Nanobody substitutions against a DUF3253 domain-containing protein

The starting design is a nanobody (VHH) of 116 residues, modelled against a DUF3253 domain-containing protein from Alphaproteobacteria.

Starting nanobody: QVQLQESGGGLVQAGGSLRLSCAASGNISDLFSMGWYRQAPGKEREFVAGITRFFTKYADSVKGRFTISRDNAKNTVYLQMNSLKPEDTAVYYCAARSVTSPYRYWGQGTQVTVSS

Target: MSKASYVKRVVMTHDTEETEEPVIDPIAQSILDTLADGSALTVEQMAKVIGEQRKKPKDGPQLWRKYMQAVKQQAMHLGKTGKIEIVHKGVVVDPDNFKGRVHLHLKK

Predicted starting complex, target first:
Amino acid sequence: MSKASYVKRVVMTHDTEETEEPVIDPIAQSILDTLADGSALTVEQMAKVIGEQRKKPKDGPQLWRKYMQAVKQQAMHLGKTGKIEIVHKGVVVDPDNFKGRVHLHLKK
Amino acid sequence: QVQLQESGGGLVQAGGSLRLSCAASGNISDLFSMGWYRQAPGKEREFVAGITRFFTKYADSVKGRFTISRDNAKNTVYLQMNSLKPEDTAVYYCAARSVTSPYRYWGQGTQVTVSS
Repeated sequence: MSKASYVKRVVMTHDTEETEEPVIDPIAQSILDTLADGSALTVEQMAKVIGEQRKKPKDGPQLWRKYMQAVKQQAMHLGKTGKIEIVHKGVVVDPDNFKGRVHLHLKK
Repeated sequence: QVQLQESGGGLVQAGGSLRLSCAASGNISDLFSMGWYRQAPGKEREFVAGITRFFTKYADSVKGRFTISRDNAKNTVYLQMNSLKPEDTAVYYCAARSVTSPYRYWGQGTQVTVSS
């Protein structure tokens, strides 16, 4: 189904008690959507893309900095669940323990 | 709705250069990225280069040979391709993404053929 359907699943439905379908974090979904074309991005580049997607008229050019930690956390989760690879200097690294400038790309 | 029109493809000898252009028109106010993909016969479409207001990105196979740039006044993105090799032969597609949509817009493609 379209990406819009999972956003609606974050909102409680009124027909039943809360249920049940797994909800992907919106930032994790943005990472996957951005990487779907086969490109690789650093954490900083990804934060800039996500900042642009969420930017409001009053936000300044440094908004992406506020997304850096969230992107790192979601990249960890996506790496641990086998959705992406985290690469440092050409080598796939442990998603739970990485430092320095890394690139993110979809796991092939 | 966004329309993308590529131009500049053609036949060139190995070692030569070409410059591709992609002009965007229509409802373009929400575009935040543009880029180039290519598809060789019998292969999957692959990323070549992309540009946003913050950075450029290149596939490893083209780094140092290809340069992406943008003319914001004309809403046009360029791909300067230098030191062309026969393996660069492909249909090159322009692509764009909007801030508000997960959908990617595609051009019709332009053929680049590099002969030895």

Residues are numbered sequentially along each chain, without an antibody numbering scheme. Every structure and every change in binding described here comes from computation, and none has been checked by measurement.

The binder's CDR1 and CDR2 lie against a helical stretch of the target. Binder Phe32, Phe54 and Phe55 together cover target Gln45, Lys48, Val49 and Glu52, and binder Arg53 forms a salt bridge with Glu52. Binder Tyr37, Phe47 and Lys57 meet a target loop at Asp37, Ser39 and Ala40, respectively. From CDR3, Val99 touches target Gln53 and Arg104 touches target Asp37.

All substitutions are in the binder. Each mutant is built from and compared with the reference, the best design so far, which begins as the starting design.

Does Ser33Arg, in CDR1, reduce the binder's affinity for the target?

Prediction: Yes, it reduces it. Binder Ser33 has no lasting contact with the target, and the longer, positively charged arginine leaves the complex without a reliable model. The contacts do not explain the loss, and the reference is unchanged.

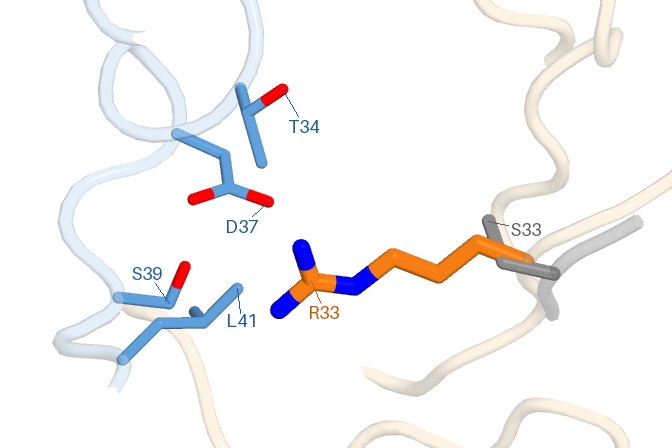
Ser33Arg is overlaid on the reference's pose near target Thr34, Asp37, Ser39 and Leu41, with the old side chain gray, the new one orange and target residues blue. The close-ups each come from a single predicted structure, whose polar contacts are dashed; a bond that most other predictions lack is treated as absent in the text.

Does the Lys57Asp mutant, altered in CDR2, enhance binding to the target?

Prediction: No, it reduces binding. Binder Lys57 rests against target Ala40 in the loop. Aspartate shortens the side chain and reverses its charge, and the mutant cannot be placed with confidence. It may give up the loop contact without a replacement in this setting, and it is set aside.

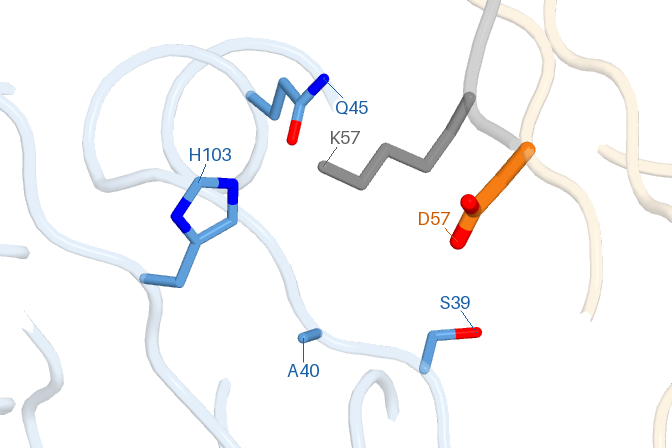
Lys57Asp is shown with target Ser39, Ala40 and Gln45.

Does Phe54Leu, in CDR2, make the binder–target association less stable?

Prediction: Yes, the association becomes less stable. The ring of binder Phe54 lies against target Lys48 and Glu52, while the mutant has no dependable binding position. A flat ring probably covers the carbon stretches of those long side chains better than leucine can. Phe54 stays.

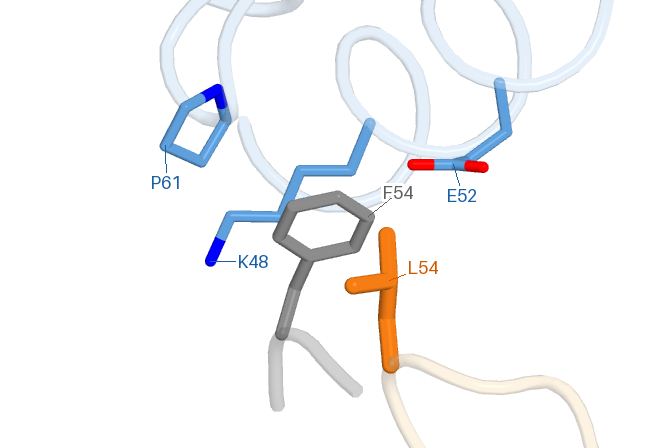
Phe54Leu is shown with target Lys48, Glu52 and Pro61.

Does Phe32Leu, in CDR1, weaken affinity for the target?

Prediction: No, it raises it. Binder Leu32 keeps the contacts that phenylalanine makes with target Val49 and Glu52, although binder Val99 loosens from target Gln53. The contacts alone do not account for the gain, but a compact, branched side chain may fit this helical surface more comfortably. This mutant becomes the reference.

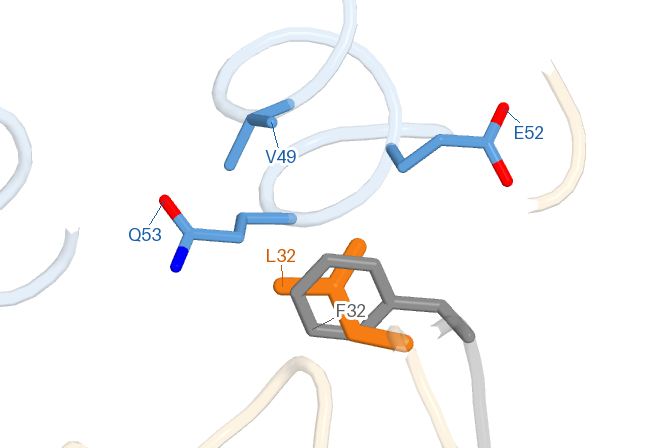
Phe32Leu is shown with target Val49, Glu52 and Gln53.

Does the Lys57Arg mutant bind the target more tightly?

Prediction: No, it binds far more weakly. In the current reference, binder Lys57 sits against target Ser39 and Leu41. Arginine preserves the charge, yet no trustworthy pose emerges. Its broad guanidinium group may be hard to accommodate beside the loop, and the substitution is dropped.

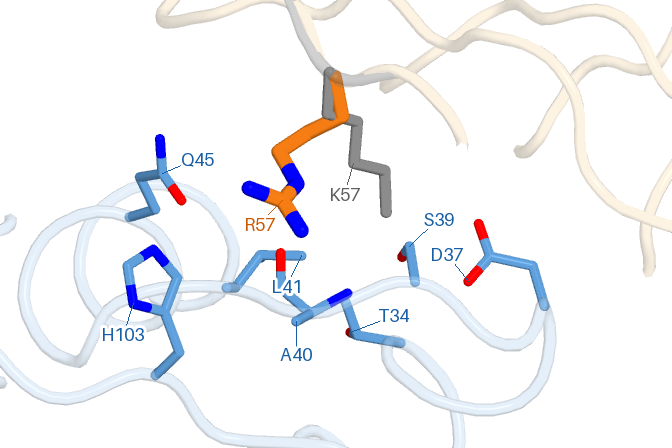
Lys57Arg is overlaid on the reference's pose near target Ser39, Ala40 and Leu41.

Does Phe55Trp/Val99Asn, spanning CDR2 and CDR3, destabilize the association?

Prediction: Yes, the association becomes less stable. Binder Phe55 covers target Gln45 and Val49, while binder Val99 only grazes target Glu52 and Gln53. The mutant's placement is uncertain. Tryptophan could crowd the helix, or polar asparagine could suit its site poorly, but the effects cannot be separated. Neither is kept.

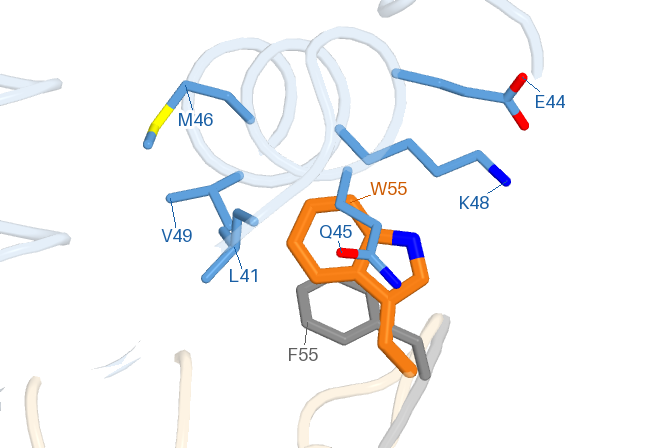
Phe55Trp is overlaid on the reference's pose near target Leu41, Gln45, Lys48 and Val49.

Does Pro102Arg/Arg104Leu, both in CDR3, reduce the binder's affinity?

Prediction: No, it leaves it about as it is. Binder Pro102 simply touches target Asp33, whereas Arg102 adds a salt bridge to it, though it also comes near the positive charge of target Arg9. Meanwhile, binder Leu104 loses the contact that arginine has with target Asp37. A gain and a loss may be cancelling, and the reference stands.

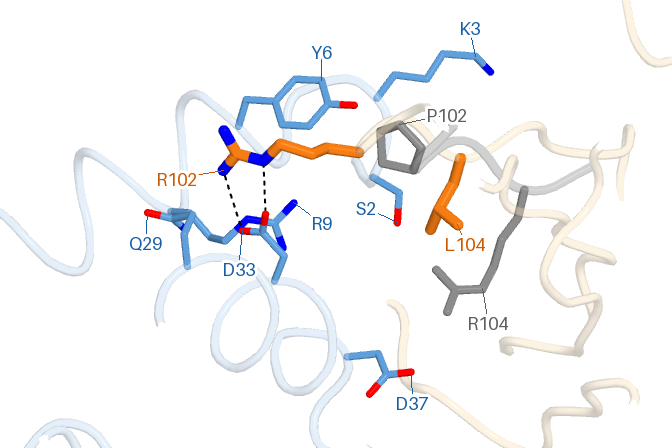
Pro102Arg/Arg104Leu is shown with target Arg9, Gln29, Asp33 and Asp37.

Does Pro102Arg alone enhance binding?

Prediction: Yes, it enhances binding greatly. Binder Arg102 forms the salt bridge with target Asp33 and extends to target Gln29. The retained binder Arg104 also gains a hydrogen bond to the backbone of Asp33. Positive side chains appear to suit this acidic patch, and the comparison suggests that Arg104Leu offsets the benefit in the previous mutant. Pro102Arg joins the reference.

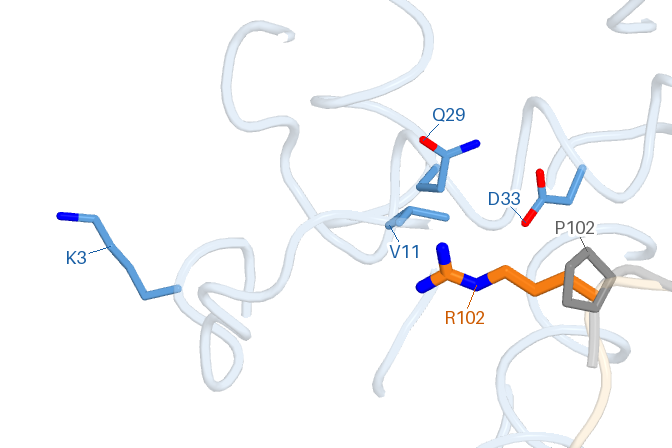
Pro102Arg is shown with target Gln29 and Asp33.

Does Arg53Leu, in CDR2, make the association less stable?

Prediction: Yes, it becomes far less stable. Binder Arg53 forms a salt bridge with target Glu52 but also lies near the similarly charged target Lys55. Leucine can neither bridge nor repel, and the mutant has no credible pose. The salt bridge seems to be worth much more than any repulsion costs, so Arg53 remains.

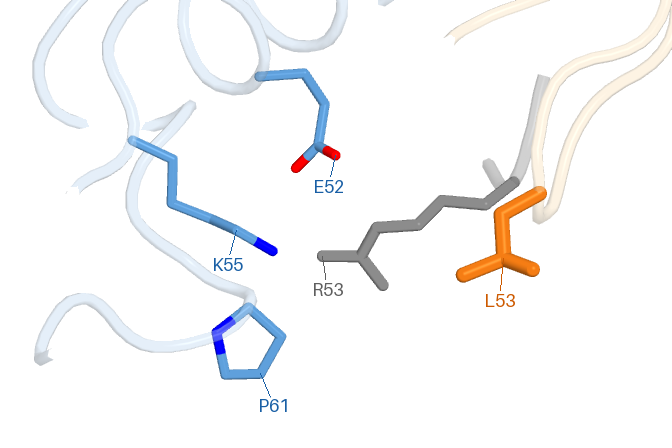
Arg53Leu is overlaid on the reference's pose near target Glu52, Lys55 and Pro61.

Does Phe55Val lower affinity for the target?

Prediction: Yes, it lowers it sharply. Binder Phe55 now spans target Gln45, Lys48 and Val49, and with valine the binding position is unresolved. Valine is hydrophobic too, but probably too short to cover this stretch of helix. The reference keeps its phenylalanine.

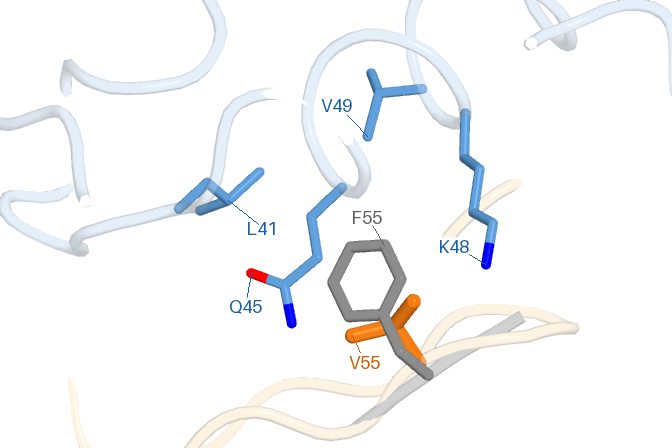
Phe55Val is overlaid on the reference's pose near target Gln45, Lys48 and Val49.

Does the Leu32Gly mutant improve binding?

Prediction: No, it reduces binding severely. Binder Leu32 nestles against target Val49, Glu52 and Gln53. Glycine removes the side chain altogether, and the complex can no longer be modelled reliably. An empty space and a more flexible CDR1 are both plausible causes. Leu32 is retained.

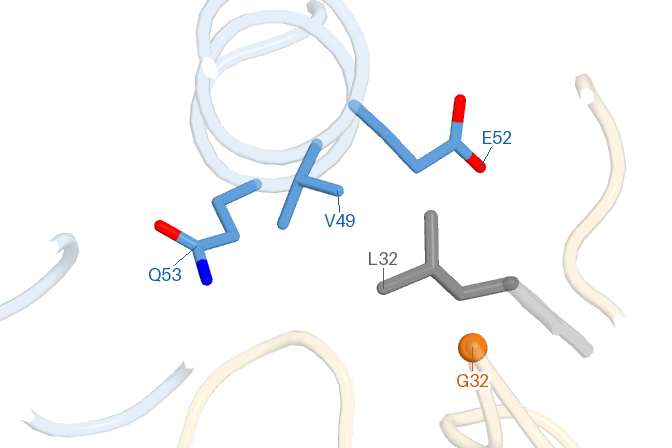
Leu32Gly is shown with target Val49, Glu52 and Gln53.

Does Phe54Val make the complex less stable?

Prediction: Yes, stability falls steeply. Binder Phe54 contacts target Lys48, Glu52 and, in this reference, Trp64, while the valine mutant finds no convincing position. As with leucine, a smaller aliphatic group seems unable to replace the broad aromatic face. The reference does not change.

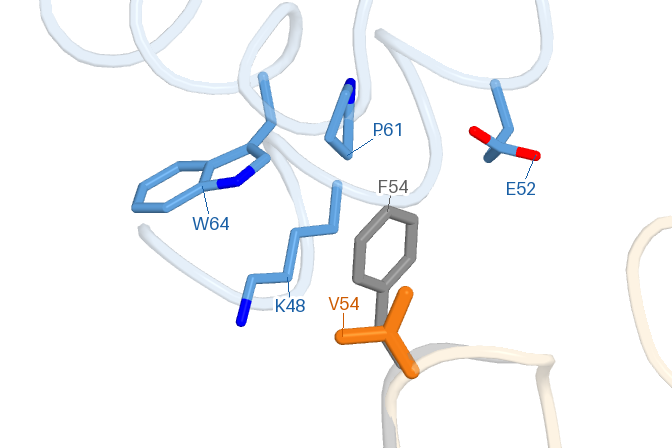
Phe54Val is overlaid on the reference's pose near target Lys48, Glu52 and Trp64.

Does Leu32Met reduce the binder's affinity?

Prediction: Yes, it reduces it. Binder Met32 touches the same target residues as leucine, Val49, Glu52 and Gln53, so the contacts offer no explanation. Since leucine also does better than phenylalanine and glycine, the site may prefer a branched hydrophobic group of medium size. Leucine stays.

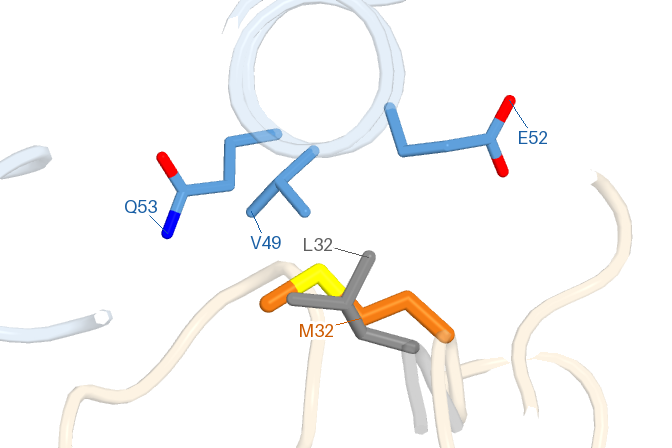
Leu32Met is shown with target Val49, Glu52 and Gln53.

Does the Arg104Tyr mutant enhance binding?

Prediction: No, it reduces binding. Binder Arg104 hydrogen-bonds to the backbone of target Asp33 and Thr34 and forms a salt bridge with target Asp37. Tyrosine merely brushes Asp37, and binder Phe55 also loses contact with target Lys48. Like leucine, tyrosine lacks the charge and multiple hydrogen-bond donors this site appears to favor. It is not adopted.

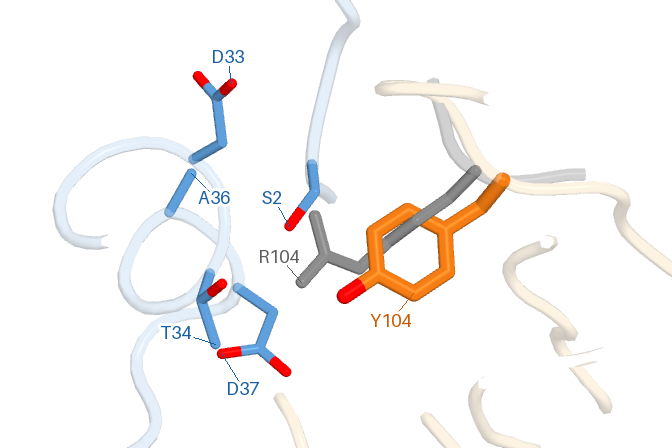
Arg104Tyr is shown with target Asp33, Thr34 and Asp37.

Does Arg102Ser destabilize the association?

Prediction: Yes, the association becomes less stable. Binder Ser102 still touches target Asp33, but the salt bridge and the contact with target Gln29 disappear, and binder Arg104 no longer lies snugly against target Asp37. Proline also only touches Asp33, so arginine's charge and reach are its likely advantages. Arg102 is kept.

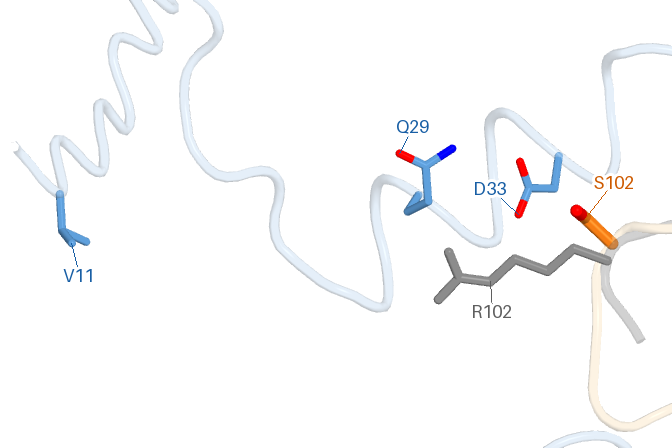
Arg102Ser is shown with target Gln29 and Asp33.

Does Thr100His, in CDR3, reduce affinity for the target?

Prediction: No, it raises it. Neither threonine nor histidine at binder position 100 makes a persistent contact with the target, so the contacts leave the gain unexplained. An indirect effect on the shape of CDR3 is possible. This mutant becomes the reference.

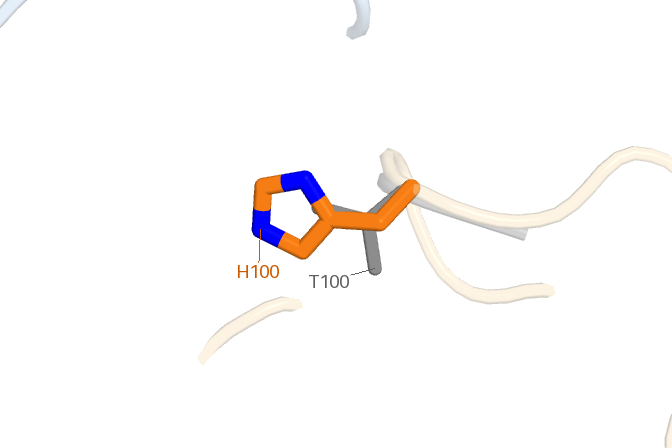
Thr100His is shown with no target residue near enough to be drawn.

Does the Val99Leu mutant strengthen binding?

Prediction: No, it weakens binding. Binder Val99 touches target Gln53, whereas leucine meets target Glu52 instead. Elsewhere, binder Lys57 gains contact with target Ser39, and binder Arg104 loses its close fit against target Asp37. The different side chain may shift CDR3 away from a better arrangement. Val99 remains.

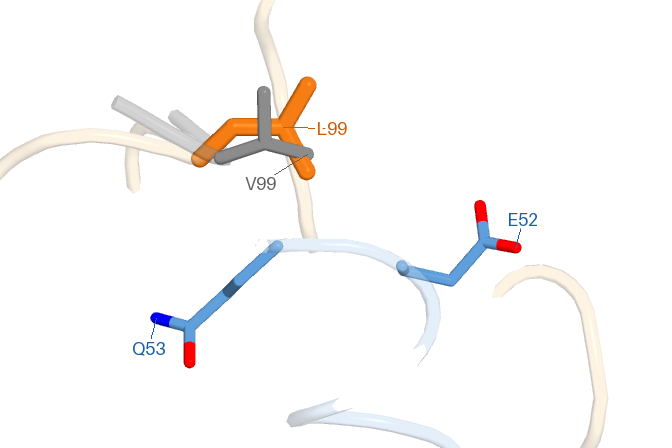
Val99Leu is shown with target Glu52 and Gln53.

Does Arg97Lys, in CDR3, make the association less stable?

Prediction: Yes, it becomes much less stable. Binder Arg97 lies against target Asp33 and Thr34 and hydrogen-bonds to Thr34. Lysine hardly reaches Asp33, and binder Leu32 also loses target Gln53. Both side chains are positive, so arginine's length and hydrogen-bonding geometry probably make the difference. The reference keeps Arg97.

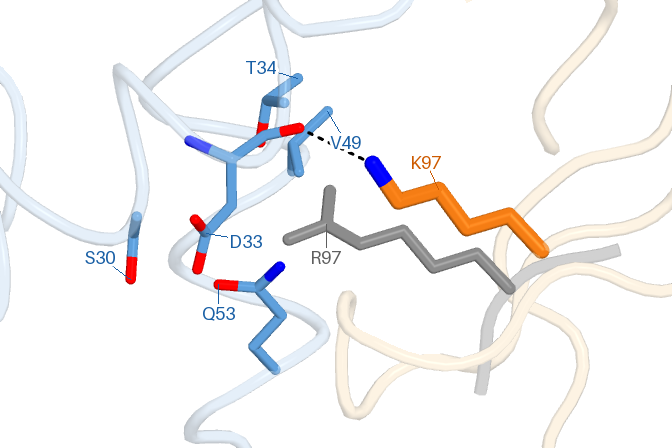
Arg97Lys is shown with target Asp33, Thr34 and Gln53.

Does Ser33Arg/Lys57Asp reduce the binder's affinity?

Prediction: No, it raises it. Where serine has no lasting contact, binder Arg33 forms a salt bridge with target Asp37 and a hydrogen bond to target Ser39. Binder Asp57 rests against target Leu41, replacing lysine's hydrogen bond to the backbone of target Ala40. Binder Phe47 gains target Gly38, while binder Phe54 loses target Trp64 and binder Arg97 fits less closely against target Thr34.

Each substitution alone lowers predicted binding in the starting design. Together, the shorter, negative Asp57 may make room for Arg33 and balance its charge. However, the reference has also changed since then, so neither substitution can take the credit and their cooperation remains an inference. Both are carried forward.

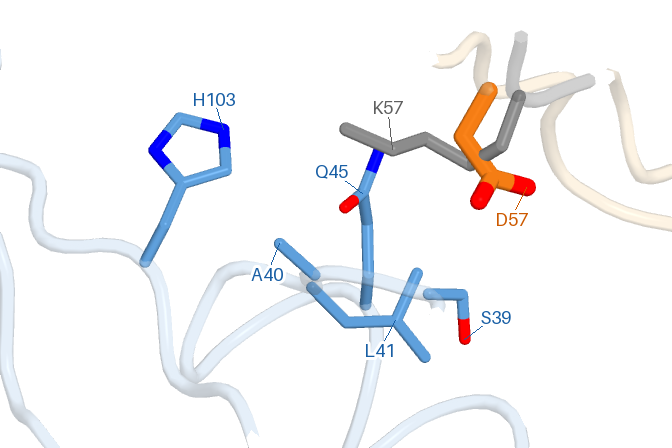
Lys57Asp is shown with target Ser39, Ala40, Leu41 and Gln45.

This last mutant is the best design overall. It carries Phe32Leu/Ser33Arg/Lys57Asp/Thr100His/Pro102Arg, has a confidently modelled interface and is predicted to bind far better than the starting design.

Final nanobody: QVQLQESGGGLVQAGGSLRLSCAASGNISDLLRMGWYRQAPGKEREFVAGITRFFTDYADSVKGRFTISRDNAKNTVYLQMNSLKPEDTAVYYCAARSVHSRYRYWGQGTQVTVSS

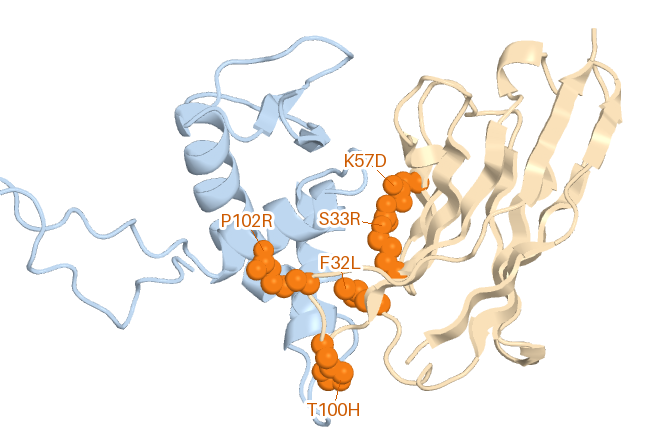
The whole final complex is shown with the target pale blue, the binder pale orange and the side chains that differ from the start as orange spheres.

What does this target want from a binder? The predictions favor arginines along its acidic patch: binder Arg102 paired with target Asp33, Arg104 with target Asp37 and the nearby backbone, and Arg97 hydrogen-bonded to target Thr34. At the adjoining target loop, they favor binder Arg33 together with Asp57, supported by framework Tyr37 and Phe47, which are never varied. His100 is also favored, for reasons the contacts do not show.

On the helical surface from target Gln45 to Gln53, the predictions favor well-fitted hydrophobic side chains: leucine at binder position 32, phenylalanines at 54 and 55, and valine at 99, with binder Arg53 bridging to target Glu52. They argue against shrinking those phenylalanines, emptying position 32, or putting neutral side chains at 53, 102 or 104. Preserving charge is not enough either, since both Arg97Lys and Lys57Arg bring large predicted losses.